Designing a nanobody against the BRCT domain of mouse ECT2

The target was a BRCT domain from mouse ECT2, a protein involved in cell division. The site combined a helical face with neighbouring strands and loops, and the binder was a 126-residue nanobody. All structures and binding outcomes described here were computed, not measured.

Target sequence: MLNLVLCFTGFRKKEELVKLVTLVHHMGGVIRKECNSKVTHLVANCTQGEKFRVAVSLGTPIMKPEWIYKAWERRNEQCFCAAVD

Starting nanobody: QVQLVESGGGLVQAGGSLRLSCAASGRTSSLYITGWFRQAPGKEREIVGAISEFYINPYYADSVRGRVTISRDYAQNTVYLQMNSLKPEDTAVYYCAAGTSIYLRGLRYESYYNYWGQGTQVTVSS

Backbone model:
Amino acid sequence: MLNLVLCFTGFRKKEELVKLVTLVHHMGGVIRKECNSKVTHLVANCTQGEKFRVAVSLGTPIMKPEWIYKAWERRNEQCFCAAVD
Amino acid sequence: QVQLVESGGGLVQAGGSLRLSCAASGRTSSLYITGWFRQAPGKEREIVGAISEFYINPYYADSVRGRVTISRDYAQNTVYLQMNSLKPEDTAVYYCAAGTSIYLRGLRYESYYNYWGQGTQVTVSS
């Protein structure tokens, strides 16, 4: 996840969020608390809320949390560069 | 090991609608993206739109935005392209494609699509 800046929304369980954040950090991603123009992807566990509305307004890619787990599973596939490049 | 079969093409009057289908068979469990592409006579093949198992928002090319919708029937392993307000410039061979990418770049570029259908002709008359 090099060059990716992620924001998270809709996570009720802190344990799940911590796990996802840990995986993103291991893959070289950056996490921000606010969804703004510097965020490359919103990882959404729901389709409502302020961050979701901001992402739709900005055209920010919105990903399911399963994306992070799949990226972790395939983390050694070097021919798949970051989607934003 | 994966076969994609398009159907639903044909002749339609300008302003009309058409729904294309892409039925997938074989080893489809790792296919995370499905895209629709088209190639008009004398032009390069271009993306129309795509969906991902992981990206919530479908992607649509600017030339068709607001006029097309991509949907999926998981029970039949089929992806649809609903096209409305058709114009003569939409005349092309339409291709369904599928791939294993989990990234946004892989959604928009045909080089990331591993499997392709045979194409179905759509002709829009004046």

Residues are numbered sequentially along each chain, without an antibody numbering scheme. At the start, the binder's CDR2 lay along target residues Pro61 to Lys64, its CDR3 reached the helix bearing Trp67, Lys70, Ala71 and Arg74, and Tyr32 of CDR1 touched that helix at Lys70. Each round mutated the best design so far, the incumbent, and was compared with it.

Round 1 tried I102H in CDR3, and with it in place the binder was predicted to underperform the incumbent. Ile102 had rested against target Lys70 and Ala71, with a backbone hydrogen bond to Trp67. Histidine traded these for contacts with target Phe80 and Ala83, and the pose shifted. A polar ring probably suited the helical face less well than an aliphatic side chain.

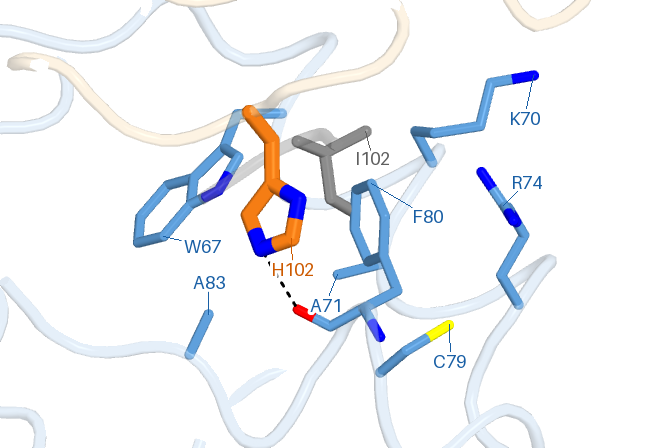
I102H near target Trp67, Lys70 and Phe80, with the old side chain gray, the new one orange and target residues blue. Only one of the repeated predictions is pictured each time, with dashes for its possible hydrogen bonds; the discussion ignores those that don't recur across predictions.

Round 2 tested I102L, and the predicted change in binding was a large increase. Leucine kept isoleucine's contacts and added target Arg74 and Gln78, while the binder's Tyr32 moved its hydrogen bond from Lys70 to Arg74. Leucine branches one carbon farther from the backbone, which may have let it fill more of this surface. I102L was carried forward.

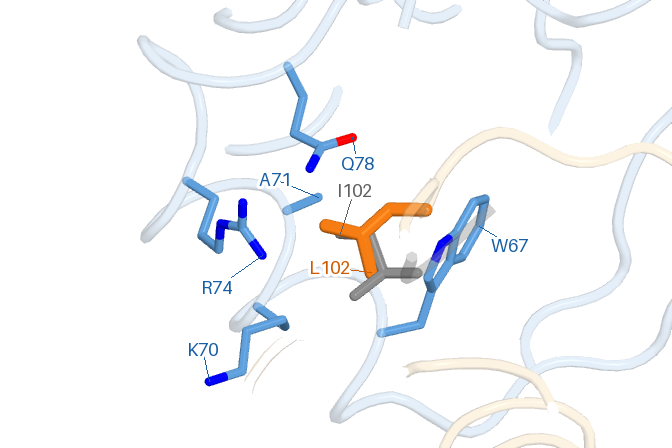
I102L beside target Trp67, Lys70, Ala71, Arg74 and Gln78.

In round 3, F54L/I56D/N57F in CDR2 sharply lowered predicted binding. Phe54 had covered target Glu66, Trp67 and Lys70, Ile56 had lain against Ala44 and Ile62 to Lys64, and Asn57 had only grazed Phe52. The variant could not be placed reliably. Losing an aromatic ring or putting a charge on a nonpolar patch could each have hurt, but the three mutations were not separated.

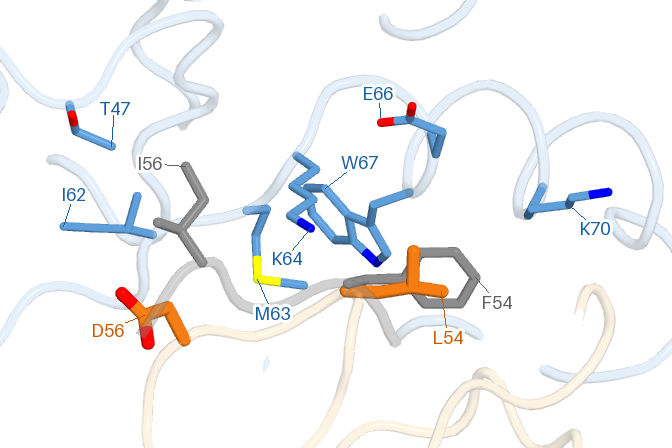
F54L and I56D with target Ile62, Met63, Lys64, Trp67 and Lys70.

Round 4 introduced Y112W in CDR3, which made the modelled binder hold the target less well. Tyr112 had touched target Ala83, and the larger tryptophan touched Ala82 as well. The contacts did not explain the decline.

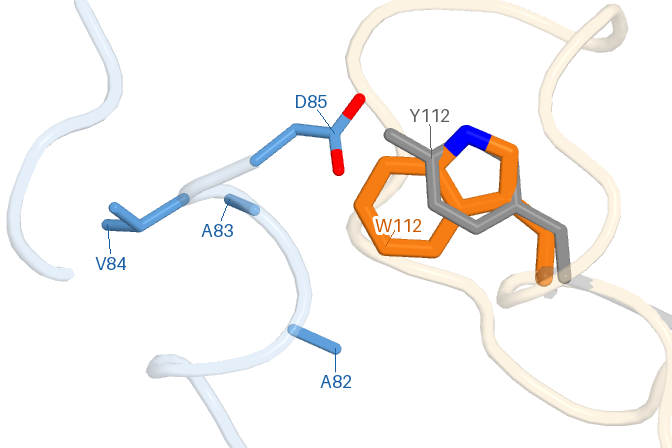
Y112W beside target Ala82 to Asp85.

With I56T/S101I/Y112M in place in round 5, the binder was expected to fall far below the incumbent. No dependable pose emerged. Ser101 had scarcely reached target Gln78 and Tyr112 had touched only Ala83, so shrinking the well-connected Ile56 to a polar threonine was a plausible cause, though not an isolated one.

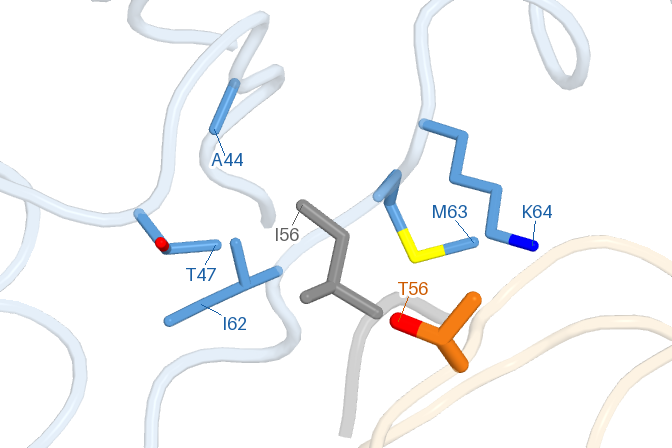
I56T laid onto the earlier design's pose, near target Ala44, Ile62, Met63 and Lys64.

For Y103I in round 6, the prediction was a large decrease in binding. Tyr103 in CDR3 had spanned target Met1, Ala71 and Gln78 to Phe80, with a backbone hydrogen bond to Ala83. Isoleucine touched only Met1, Leu4 and Phe80, suggesting that a short, branched side chain lacked the reach for this position.

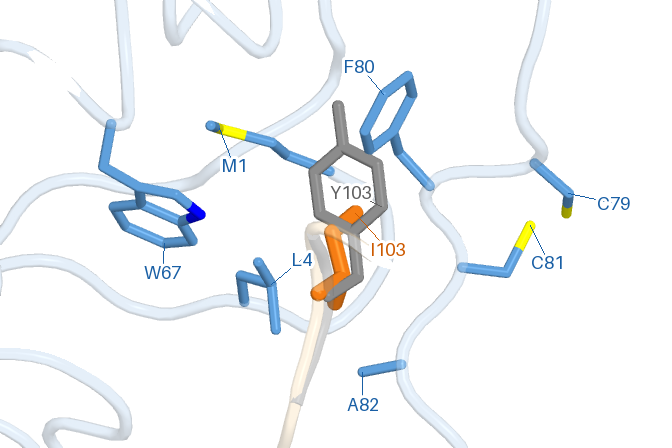
Y103I among target Met1, Leu4, Cys79 and Phe80.

In round 7, I56E alone greatly weakened predicted binding. Isoleucine had provided nonpolar contact around target Ile62 and Met63 and a backbone hydrogen bond to Ile62, whereas the glutamate variant found no convincing placement. Stripping water from a carboxylate is costly, and the nearby target Lys64 apparently did not compensate.

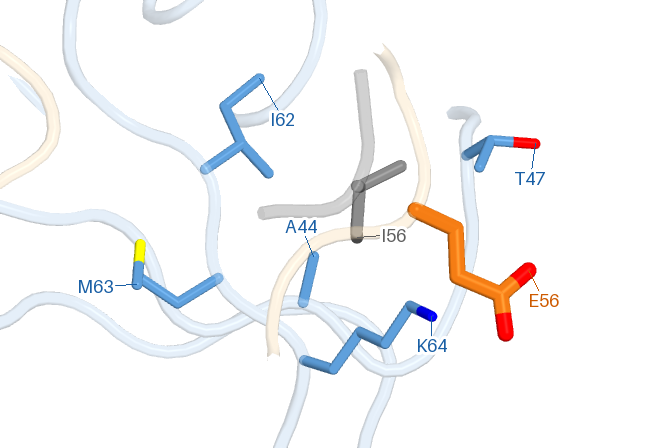
I56E laid onto the earlier design's pose, near target Ile62, Met63 and Lys64.

Round 8 brought F54Y, which made the binder a poorer partner in the prediction. Tyrosine kept phenylalanine's backbone hydrogen bond with target Lys64 and its contacts with Glu66, Trp67 and Lys70. The added hydroxyl gained no bond to the target, and small rearrangements in CDR3 offered no clear explanation.

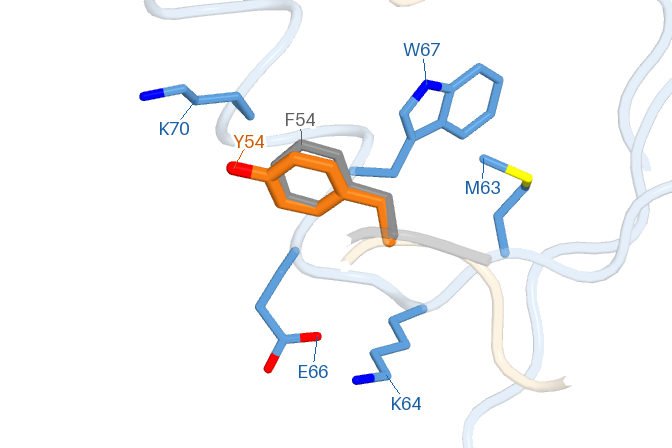
F54Y against target Lys64, Glu66, Trp67 and Lys70.

With Y55L/Y103M/L104H in round 9, the binder was predicted to outbind the incumbent. In CDR2, Leu55 preserved tyrosine's contacts with target Pro61 and Met63. Met103 gave up much of the old ring's footprint but kept target Phe80, reached Ala82 and made a backbone hydrogen bond to His41. His104 retained leucine's backbone bond to His41 and added Met63. The binder's Leu102 also gained Phe80, and its Arg105 gained His41 and Val84. CDR3 seemed to have settled more snugly, although no single mutation could take the credit. All three were kept.

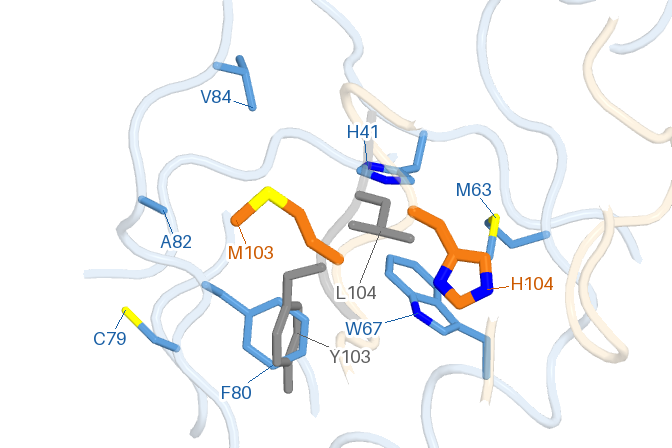
Y103M and L104H near target His41, Met63, Phe80 and Ala82.

Round 10 combined M103Y/R105F/Y109N in CDR3, and computed binding decreased. Tyr103 met target Met1, Leu4 and Cys79 in place of methionine's His41, Phe80 and Ala82. Phe105 kept arginine's contacts with Thr40 and His41 but exchanged Val84 for Leu4, and Asn109 lost tyrosine's contact with Asp85. The cost may have come from loosening the hold on the target's C-terminal loop, which all three positions had touched.

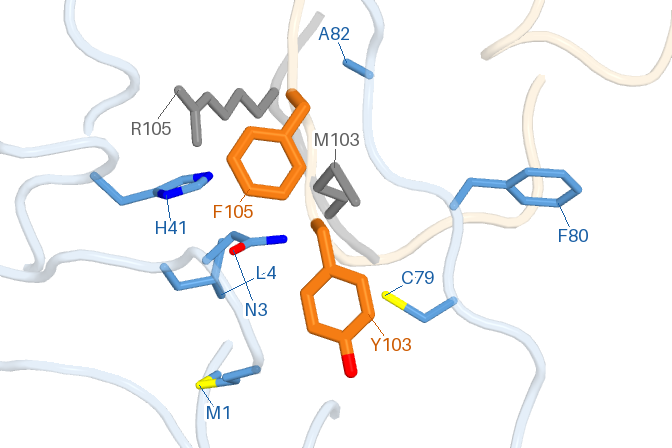
M103Y and R105F near target Leu4, His41, Cys79 and Phe80.

In round 11, L102V lowered predicted binding by a wide margin. Valine still touched target Lys70, Ala71 and Arg74, but lost leucine's contacts with Gln78 and Phe80. The backbone hydrogen bonds from binder residues 100 and 102 to Gln78 went too. Valine was probably too short to bridge the helix and the loop beyond it.

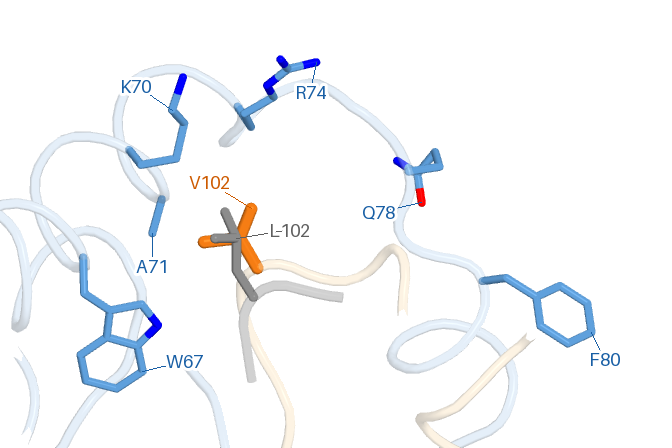
L102V with target Lys70, Ala71, Arg74, Gln78 and Phe80.

Round 12 tried I56Y, which left the binder weaker in the model. Tyrosine kept isoleucine's contacts with target Ile62 to Lys64, added Ala44 and Thr47, and hydrogen-bonded to the Ala44 backbone. Elsewhere, the binder's Met103 lost its bond to His41. The bulkier ring may have disturbed the overall fit despite its extra contacts.

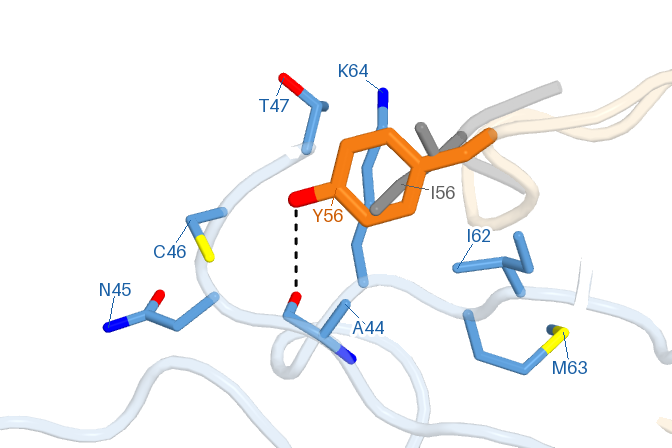
I56Y among target Ala44, Thr47, Ile62, Met63 and Lys64.

Round 13 returned to Y112W, and with it the binder was predicted to surpass the incumbent. Tyrosine's hydrogen bond to the backbone of target Ala83 gave way to tryptophan's contact with Ala82, and the binder's Met103 picked up target Leu4. The same mutation had lost in round 4, so its value seemed to depend on the surroundings created in round 9. It was carried forward.

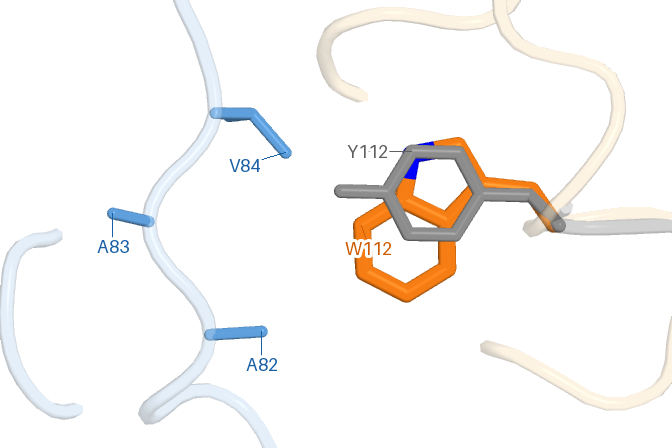
Y112W beside target Ala82, Ala83 and Val84.

For E53Y in CDR2, round 14 predicted a steep drop in binding. Both residues made the same backbone hydrogen bond to target Lys64, so direct contacts did not explain it. The effect may have been indirect: the binder's Asn57 gained bonds to target Thr60 and Ile62, while Tyr32, Leu55 and Thr100 lost their links to Arg74, Met63 and Gln78, respectively.

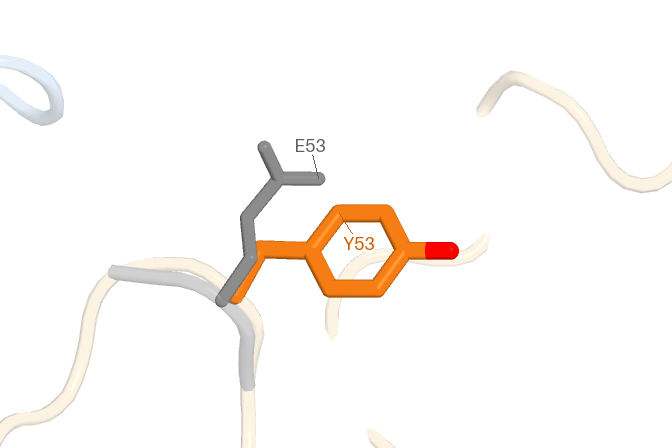
E53Y, with no target residue close enough to be drawn.

In round 15, L102I markedly reduced predicted binding. Like valine, isoleucine stayed on the target helix but lost Gln78 and Phe80, and the binder's Thr100 switched its backbone bond from Gln78 to Arg74. Since leucine and isoleucine are isomers, this pointed to shape rather than size.

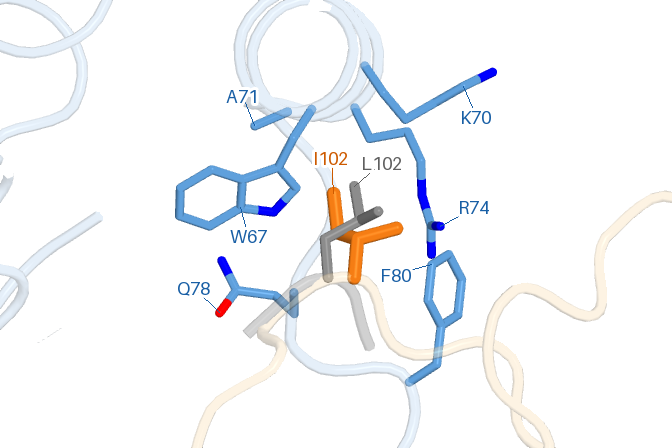
L102I with target Lys70, Ala71, Arg74, Gln78 and Phe80.

Round 16 tested L102Y, which made the binder a much weaker partner in the prediction. Tyrosine kept the backbone bond to target Trp67 and the contacts with Ala71 and Arg74, but lost Lys70, Gln78 and Phe80. As with histidine, a flat ring seemed unable to occupy the space as leucine did.

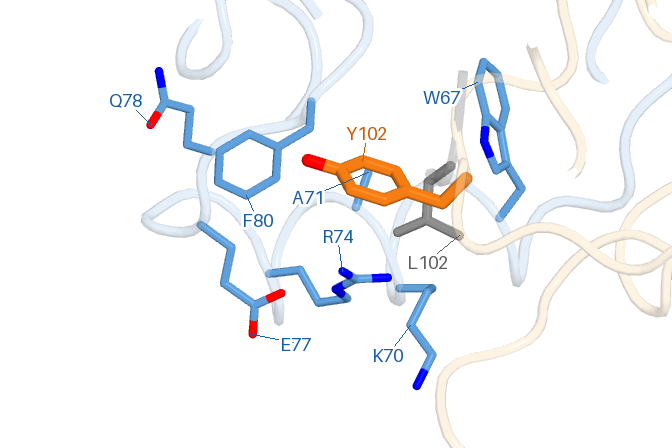
L102Y with target Trp67, Ala71, Arg74, Gln78 and Phe80.

The best design overall came from round 13 and carried Y55L/I102L/Y103M/L104H/Y112W. It had a confidently modelled interface and was predicted to bind far better than the starting nanobody.

Final nanobody: QVQLVESGGGLVQAGGSLRLSCAASGRTSSLYITGWFRQAPGKEREIVGAISEFLINPYYADSVRGRVTISRDYAQNTVYLQMNSLKPEDTAVYYCAAGTSLMHRGLRYESWYNYWGQGTQVTVSS

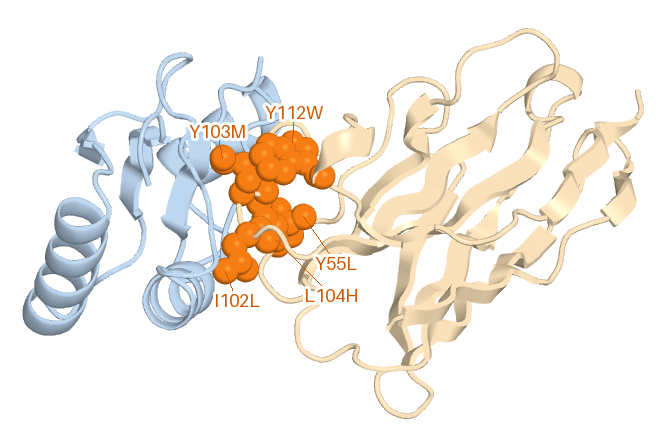
The final complex, with the target pale blue, the binder pale orange and side chains that differ from the start as orange spheres.

For this target, the predictions favored a binder anchored by both CDR2 and CDR3. In CDR2, they favored Phe54 against the target helix and a compact, nonpolar Ile56 against Ile62 and Met63, with both backbones hydrogen-bonded to the target. Tyrosine at 53, 54 or 56 and an acidic residue at 56 were best avoided. In CDR3, the clearest preference was for Leu102, bridging the helix to target Gln78 and Phe80, where rings and beta-branched side chains fared worse. Position 103 appeared to need reach, with a flexible methionine favored as part of a set with Leu55 and His104. Arg105 remained against target Thr40, His41 and Val84, and the large ring of Trp112 helped only once that set was present. Overall, the predictions favored side chains shaped to fit the site over those that simply added bulk or contacts.